Side-chain replacements in a minibinder against UspA

The target is the universal stress protein UspA from Xanthomonadales, possibly a single domain of it.

Target sequence: MRDILVHISRYPNWTGGVEYAAHLAAALGAALTGAYVYPSPLYMMPPYGSPELLSAMIENAQSMEEGALRVREAFAAWAAERGVAHTNWQVAEGYLPDTLGQICNWHDLLVVERDPDLLWGAPQALATLMLQVGVPCVVVPGDRRFASAPRRVALAWNGAPEAARAIHAAIPLLRGAEAVFLLCGDRRDLYSGASFKPPFSMTEHLARHGVAVQRRVVDAADEEAGTALLAASADCGADFLVMGAYGRSRFSEWAFGGATRQVLAEAPMPVLMRH

Starting binder: MEDLKFLHFFVMETLELAASIKSFQKIVKLYFKFLKKQLKKAIKEGDEEKIEFILDAMEELKEIKKKIMKKFKKEQ

Here is the predicted structure of the unmutated complex.
């Protein structure tokens, strides 16, 4: 992880999500890109009799662009105070999922903030953003601030490809953590119904990457997976959760869709998701 | 109908990011005026789904106005 992108919803009072992105970048020695995206007035299809609204929207967009461009140096200075040596500042006009999706192609990670009071901070909107980008997403709770990069990390492991991709993406953060907990279902149930039962161990795989894990069994039905993951994470004192999103492991998309939606809405810690 | 839904989301996003209180108030005022025109048109056309959407949009606009004005007062 060498290039971290964070969505900027407001400036210059940097949010807790932006601060958390700086913690990640500093811990990894990564560059941090702040991306401020404002709506395009081109989405205004003026109906007959509303040129005044279009004009007001155009004036507002010009003011947004001008204001955002002026804070490039302030962002760089703010990030440098937090140990981030290299920053980029991107101001763009557009539809947020498309625009972040394009910018993400030059980054390893997207950081977004959950804030139910904002259109792009609501859980359903965060799901839309995550599905549009080709990189892992860290969703940071917007109602609190976190003092550091991950220290106690919970990994949700269900044998699905999305979970594997999330864990693999997290490895650089796992190496820096003080403790890592592998949250598994009952091992005998992980591959029930499969003709081939792989003889591999995620514990051993992570050990080859220099990551020691403590295994924890999570006993819950698929429809309760989100609640169980959050409870098990709390029991471990986890300040960071890693999970696959919208996976279809052995069941319908519902099983992971429900857990993903619940974690997006309720997780009290930052969550790395990969779909 | 999809054009109106997309426009509404776009305007609400713009209001969340408004550059100033004056810009915010101007856009709110003009968007209410626009929604009133759209409501009259939907009523003439008998488009019940559109009528309900516009009434809901007007309520959402009132709520975001109240919320953002409260936020500005707290920052003082």
């Amino acid at each position: 992880m060498r290039d971290i992108l964070v969505h900027i919803s407001r400036y210059p009072n940097w949010t807790g999500g932006v601060e958390y992105a700086a913690h990640l970048a500093a811990a990894l020695g990564a560059a941090l890109t702040g991306a401020y995206v404002y709506p395009s007035p081109l989405y205004m299809m003026p109906p007959y009799g509303s040129p005044e609204l279009l004009s007001a929207m155009i004036e507002n967009a010009q003011s947004m662009e001008e204001g955002a461009l002026r804070v490039r140096e302030a962002f760089a200075a703010w990030a440098a105070e937090r140990g981030v040596a290299h920053t980029n500042w991107q101001v763009a006009e557009g539809y947020l999922p498309d625009t972040l999706g394009q910018i993400c192609n030059w980054h390893d990670l997207l950081v977004v903030e959950r804030d139910p009071d904002l259109l792009w901070g609501a859980p359903q909107a965060l799901a839309t953003l995550m599905l549009q980008v080709g990189v892992p997403c860290v969703v940071v709770p917007g109602d609190r601030r976190f003092a550091s990069a991950p220290r106690r990390v919970a990994l949700a492991w269900n044998g699905a490809p999305e979970a594997a991709r999330a864990i693999h993406a997290a490895i650089p953060l796992l190496r820096g953590a003080e403790a890592v907990f592998l949250l598994c279902g009952d091992r005998r149930d992980l591959y029930s119904g499969a003709s081939f039962k792989p003889p591999f161990s995620m514990t051993e795989h992570l050990a080859r990457h220099g990551v020691a894990v403590q295994r924890r069994v999570v006993d819950a039905a698929d429809e309760e997976a989100g609640t169980a993951l959050l409870a098990a994470s709390a029991d471990c004192g986890a300040d960071f959760l890693v999970m696959g999103a919208y996976g279809r492991s052995r069941f319908s998309e519902w099983a992971f869709g429900g857990a993903t939606r619940q974690v997006l809405a309720e997780a009290p810690m930052p969550v790395l998701m990969r779909h | 109908m999809e054009d109106l839904k997309f426009l509404h989301f776009f305007v609400m996003e713009t209001l969340e990011l408004a550059a100033s209180i004056k810009s915010f108030q101007k856009i709110v005022k003009l968007y209410f005026k626009f929604l009133k025109k759209q409501l009259k048109k939907a009523i003439k056309e008998g488009d019940e789904e559109k009528i309900e959407f516009i009434l809901d949009a007007m309520e959402e606009l009132k709520e975001i106005k109240k919320k953002i004005m409260k936020k500005f007062k707290k920052e003082q």

All structures here are computed, and each change in binding is a prediction rather than a measurement.

Trial 1 makes the replacements L17->M and L30->A in the starting binder, and the pair is predicted to be harmless. Methionine, in the first helix, keeps leucine's contacts with target Y38 and M64 and also reaches Y36. Alanine, in the second helix, still meets target E52 and L53, while binder K33 gains a salt bridge to E52. These new contacts bring no net benefit, so the starting design remains the current lead.

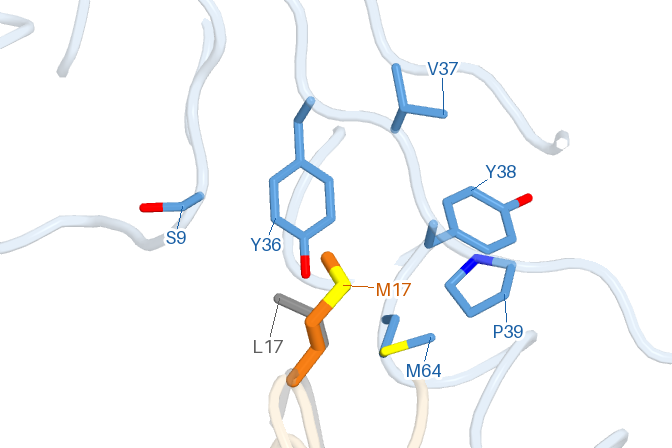
L17->M near target Y36, Y38 and M64, with the old side chain in gray, the new one in orange and target residues in blue. The close-ups each come from a single predicted structure, whose polar contacts are dashed; the text counts only contacts that most of the models share.

Trial 2 combines F6->R, F10->V, L17->N and L30->D, and predicted affinity decreases. Arginine still lies against target Y43. Valine keeps Y43 and M44 but gives up phenylalanine's reach to P39, S40, P41 and M57, and asparagine only grazes the target. Aspartate puts a negative charge beside target E52, and binder K26 loses its salt bridge to E59. Lost hydrophobic contact and charge repulsion are both plausible causes, and none of the replacements is kept.

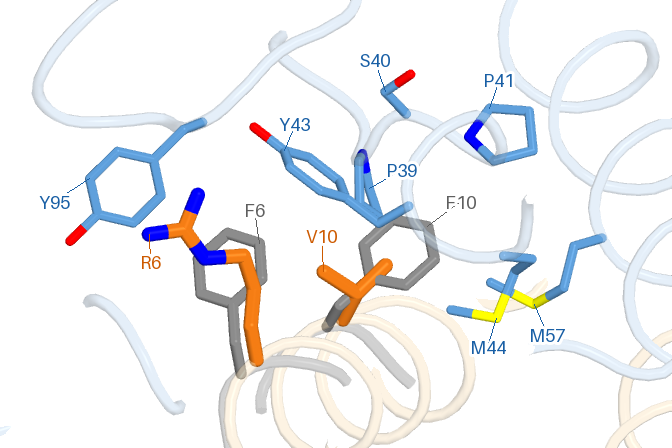
F10->V and F6->R with target P39, Y43, M44, M57 and Y95.

Trial 3 tries F10->I with L17->N, and the modelled interface is about as good as before. Isoleucine touches only target Y43 and asparagine only M64, while binder V11 picks up M44. The contacts do not explain why this thinner coverage costs so little, but it suggests that L17->N alone was not the problem in trial 2. The current lead stays.

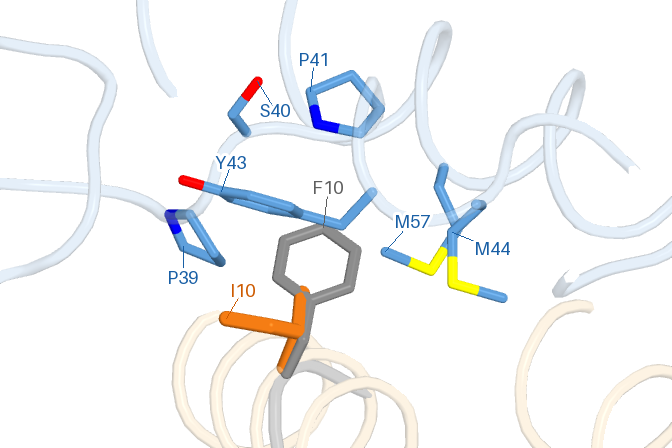
F10->I with target P39, Y43, M44 and M57.

In trial 4, T14->M and A19->R leave predicted affinity essentially unchanged. Threonine touches target M57, whereas the longer methionine also reaches P39, N60, A61 and M64. In the binder's loop, arginine trades alanine's backbone hydrogen bond to target N60 and its contact with S63 for hydrogen bonds to Y11. Gains and losses may cancel, and neither replacement is adopted.

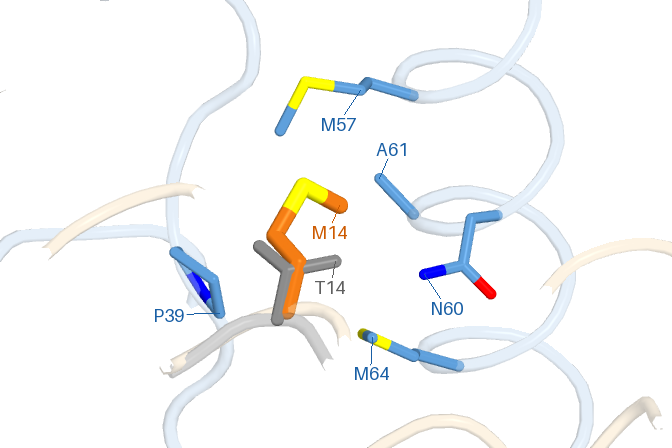
T14->M with target P39, M57, N60, A61 and M64.

Trial 5 brings together F10->L, L17->M, S23->L and I64->M, giving a predicted gain. Leucine at position 10 holds the nonpolar target residues P39, M44 and M57, and methionine at 17 lies against the rings of Y36 and Y38. Leucine at 23 replaces serine's hydrogen bond to target N60 with contact along E59 and N60, although binder K26 loses its salt bridge. Binder position 64, in the third helix, has no lasting target contact in either form. A better hydrophobic fit is a reasonable guess, but no single replacement can take the credit. All four enter the current lead.

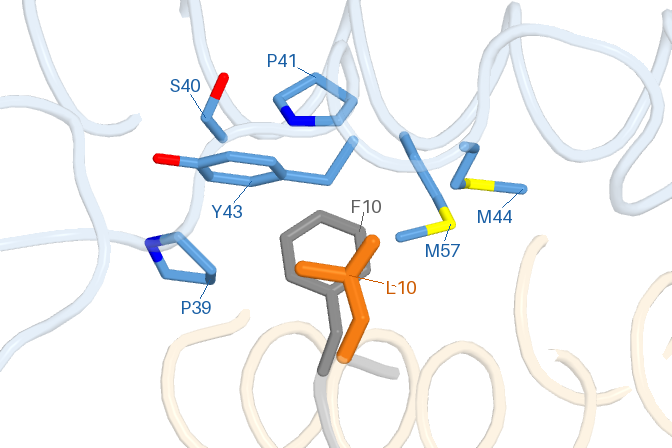
F10->L with target P39, Y43, M44 and M57.

With T14->F and A19->L in trial 6, the modelled interface deteriorates. Phenylalanine extends well beyond threonine's target partners M57 and N60, reaching P39, S40, P41, A61 and M64. Leucine at 19 loses the backbone hydrogen bond to N60 and only brushes the surface. That bond also went in trial 4 without a net penalty, so a rigid ring may suit position 14 less well than flexible methionine. Both replacements are dropped.

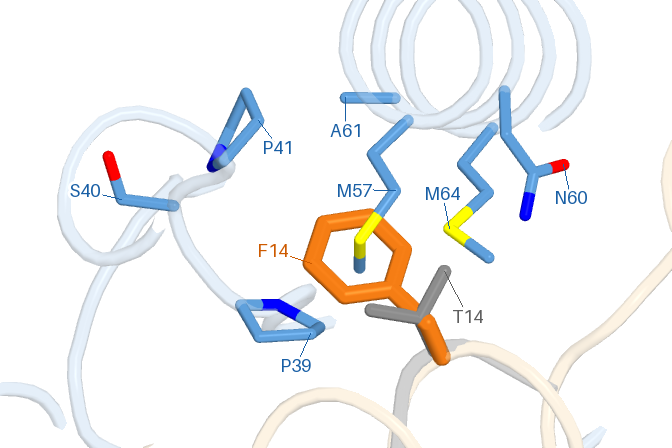
T14->F with target P39, P41, M57, N60 and M64.

Trial 7 pairs M17->Y with I27->V, and the result is a large predicted loss. Tyrosine keeps target Y36 and touches M64 but loses Y38. Valine retains A56 and M57, while both it and binder L23 let go of N60. The binder's K26 salt bridge to E59 returns without rescuing the design. The bulky tyrosine may sit poorly beside the target's own rings, though this trial cannot separate the two replacements. The current lead stands.

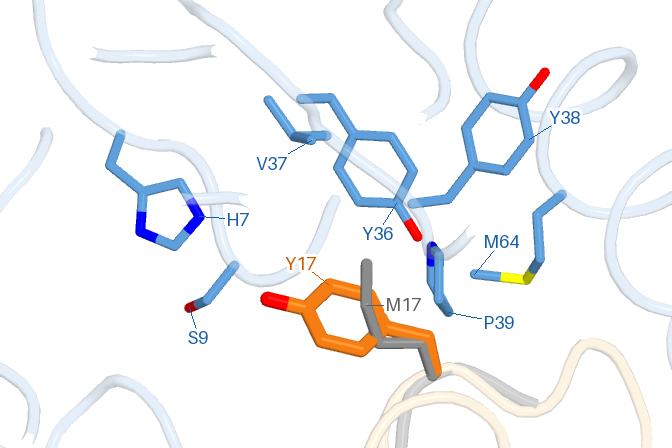
M17->Y with target Y36, Y38 and M64.

Trial 8 introduces V11->M and K67->I, which together are predicted to be harmless. Where valine touched target M57, methionine adds Y43, M44 and L53, and binder positions 10, 11 and 14 all form hydrogen bonds to Y43. In exchange, isoleucine loses lysine's hydrogen bond to the target D117 backbone, and binder D3, F6 and L10 each give up a contact. This looks like a rearrangement of roughly equal value, and it is not carried forward.

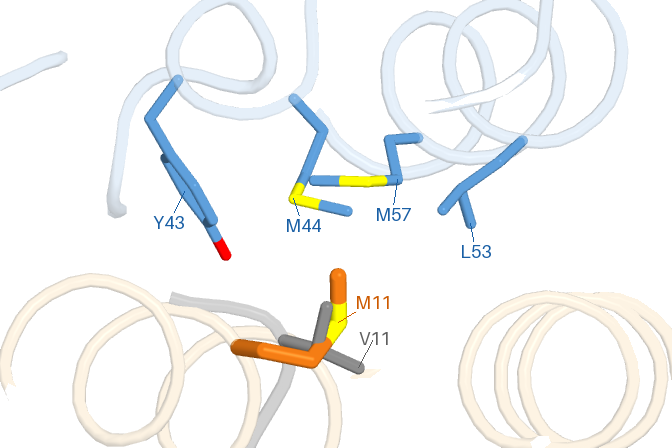
V11->M with target Y43, M44, L53 and M57.

For trial 9 the replacements are D3->G and I54->V, and predicted affinity holds about level. Aspartate rested against target Y48 and hydrogen bonded to it, whereas glycine hardly reaches it. Binder position 54 stays out of steady contact, and binder M17 gains target M64. The hydrogen bond to Y48 appears dispensable, and the current lead is unchanged.

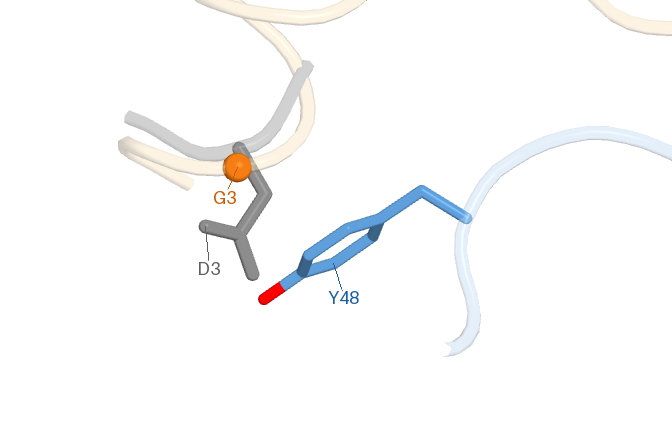
D3->G beside target Y48.

Trial 10 makes E13->K and E16->L, a combination predicted to be very harmful. Lysine stays against target P39 and W120 but loses glutamate's hydrogen bond to W120. Leucine keeps L119 while losing L118 and the hydrogen bond to the L119 backbone, and binder K67 releases D117. A carboxylate can accept hydrogen bonds from an indole or backbone NH, which neither new side chain can do. The glutamates therefore seem to anchor this target loop, and both are retained.

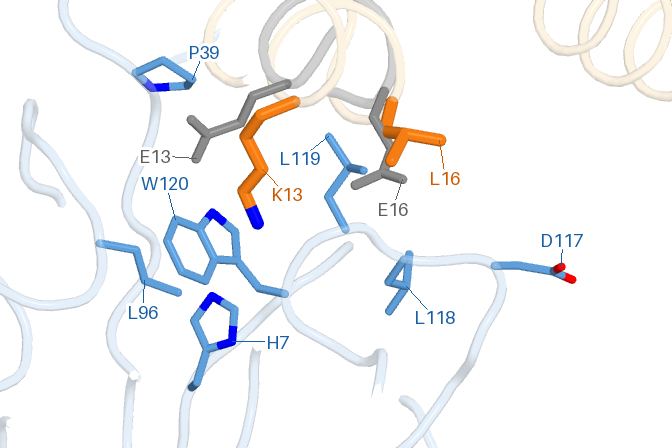
E13->K and E16->L with target P39, D117, L118, L119 and W120.

In trial 11, D3->Q and L30->A increase predicted affinity. Glutamine rests on target Y48 without aspartate's hydrogen bond, and alanine keeps E52 and L53. Binder K26 and K33 form salt bridges to target E59 and E52, although L10 and V11 lose M57 and A19 loses its bond to N60. A small residue at 30 may give K33 room, but the same bridge appeared in trial 1 without a gain, so position 3 or the surrounding sequence probably matters too. This design becomes the current lead.

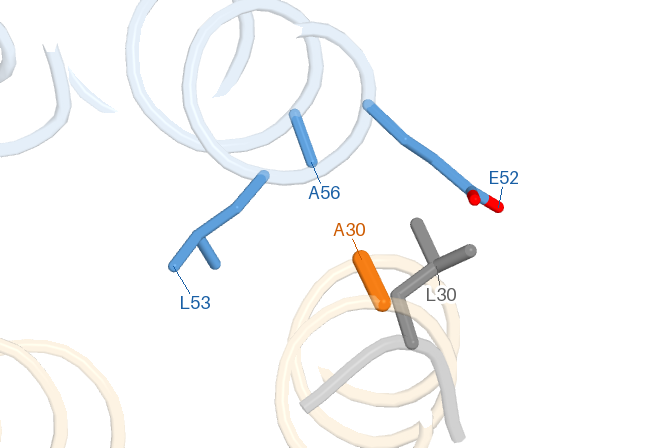
L30->A with target E52, L53 and A56.

Trial 12 tests A30->V with K33->Q and gives a predicted loss. Valine touches the same target residues as alanine, E52 and L53, but neutral glutamine loses the salt bridge to E52 and makes no steady contact. Binder L10 and V11 regain M57, which does not compensate. The missing charge pair is the most visible explanation, though a branched residue at 30 could contribute. Neither replacement is kept.

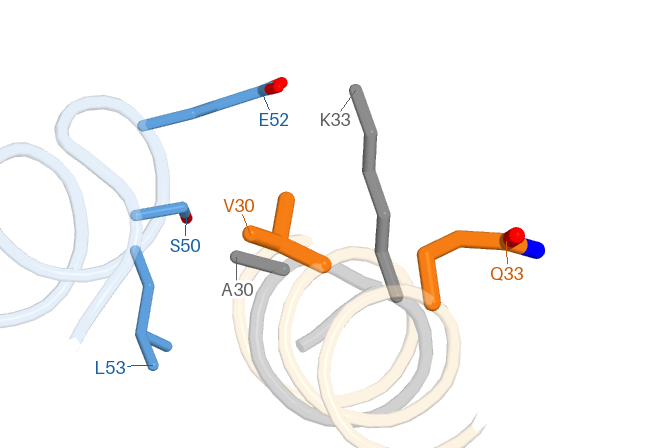
A30->V and K33->Q with target S50, E52 and L53.

Trial 13 combines I27->V with I68->M, and the modelled interface improves. Valine again keeps target A56 and M57 and gives up N60, while position 68 has no steady target contact before or after. Binder V11 gains L53 and T14 gains N60 and M64, though K26 loses A56. The first helix may be settling more closely onto the target, through either replacement. Both join the current lead, and valine's presence here makes tyrosine the likelier culprit in trial 7.

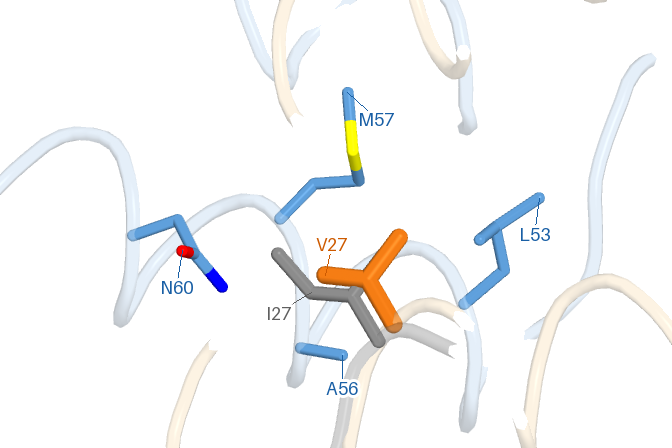
I27->V with target L53, A56, M57 and N60.

With L7->M and E16->K in trial 14, predicted affinity decreases sharply. Methionine keeps target M44 and adds Y48. Lysine hydrogen bonds to the D117 backbone, which binder K67 releases, but it loses L118 and glutamate's bond to the L119 backbone. Those same losses accompanied the drop in trial 10, which points to E16 as important, although it is never replaced alone. The current lead stays.

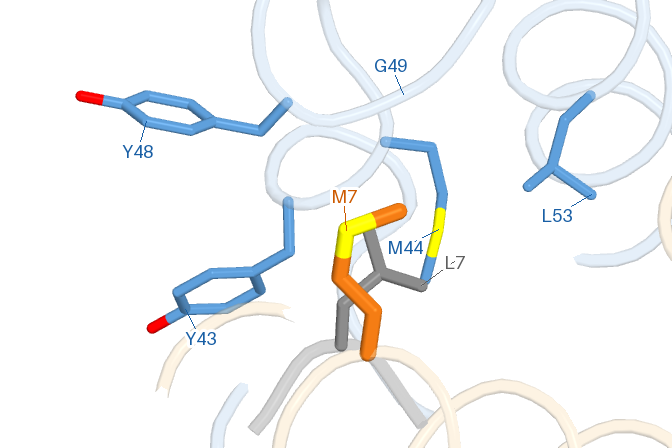
L7->M with target Y43, M44 and Y48.

Trial 15 makes V11->I and T14->I, and these are predicted to be very harmful. Isoleucine at 11 keeps target L53 and M57 but loses M44. At 14 it adds P39 to threonine's M57, N60 and M64, while binder M17 loses target M64. Such modest contact changes do not explain the size of the drop, although extra branched bulk on neighboring helical turns might crowd the interface. Both are discarded.

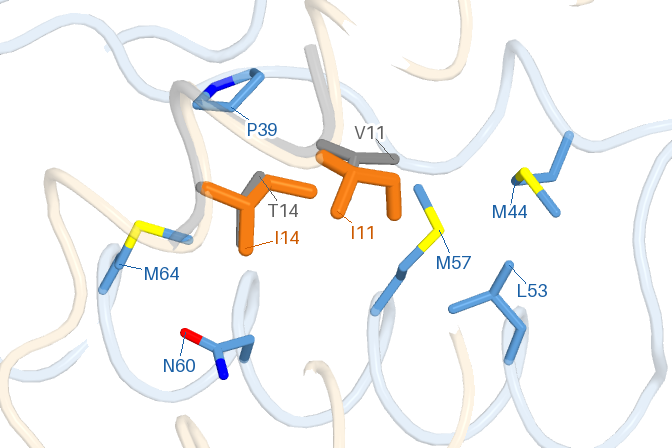
T14->I and V11->I with target P39, M44, L53, M57, N60 and M64.

The best design overall comes from trial 13 and carries D3->Q, F10->L, L17->M, S23->L, I27->V, L30->A, I64->M and I68->M. It shows a large predicted gain over the start, and its interface is modelled with confidence.

Final binder: MEQLKFLHFLVMETLEMAASIKLFQKVVKAYFKFLKKQLKKAIKEGDEEKIEFILDAMEELKEMKKKMMKKFKKEQ

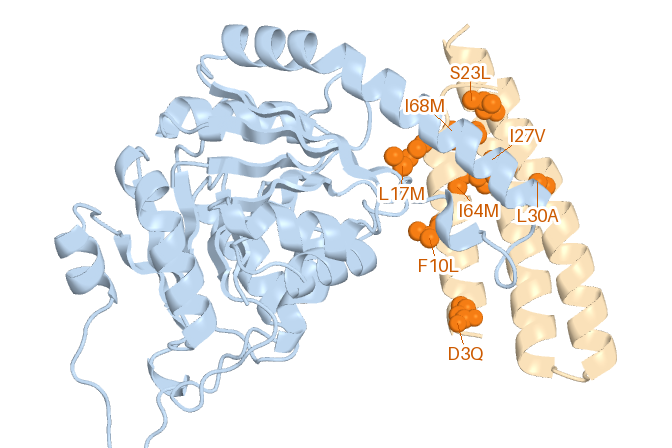
The whole final complex, with the target in pale blue, the binder in pale orange and side chains that differ from the start as orange spheres.

The predictions favor a binder whose first helix covers the target's nonpolar surface with mostly moderate-sized side chains: L10 against P39 and Y43, V11 against M44, L53 and M57, T14 against M57, N60 and M64, and M17 against Y36 and Y38. Binder F6 and F9, which meet target Y43 and W120 respectively, remain aromatic in the best design. The clearest polar preference is for glutamate at binder position 16, accepting a hydrogen bond from the target L119 backbone, with E13 bonding to W120 beside it. On the second helix, the predictions favor L23, small nonpolar residues at 27 and 30, and lysines at 26 and 33 facing target E59 and E52.

They disfavor designs that remove those glutamates or K33, put aspartate at 30, place an aromatic ring at 14 or 17, or use isoleucine at both 11 and 14. Because the replacements all come in groups, each single-position preference is an inference, and touching more target residues does not by itself raise predicted affinity.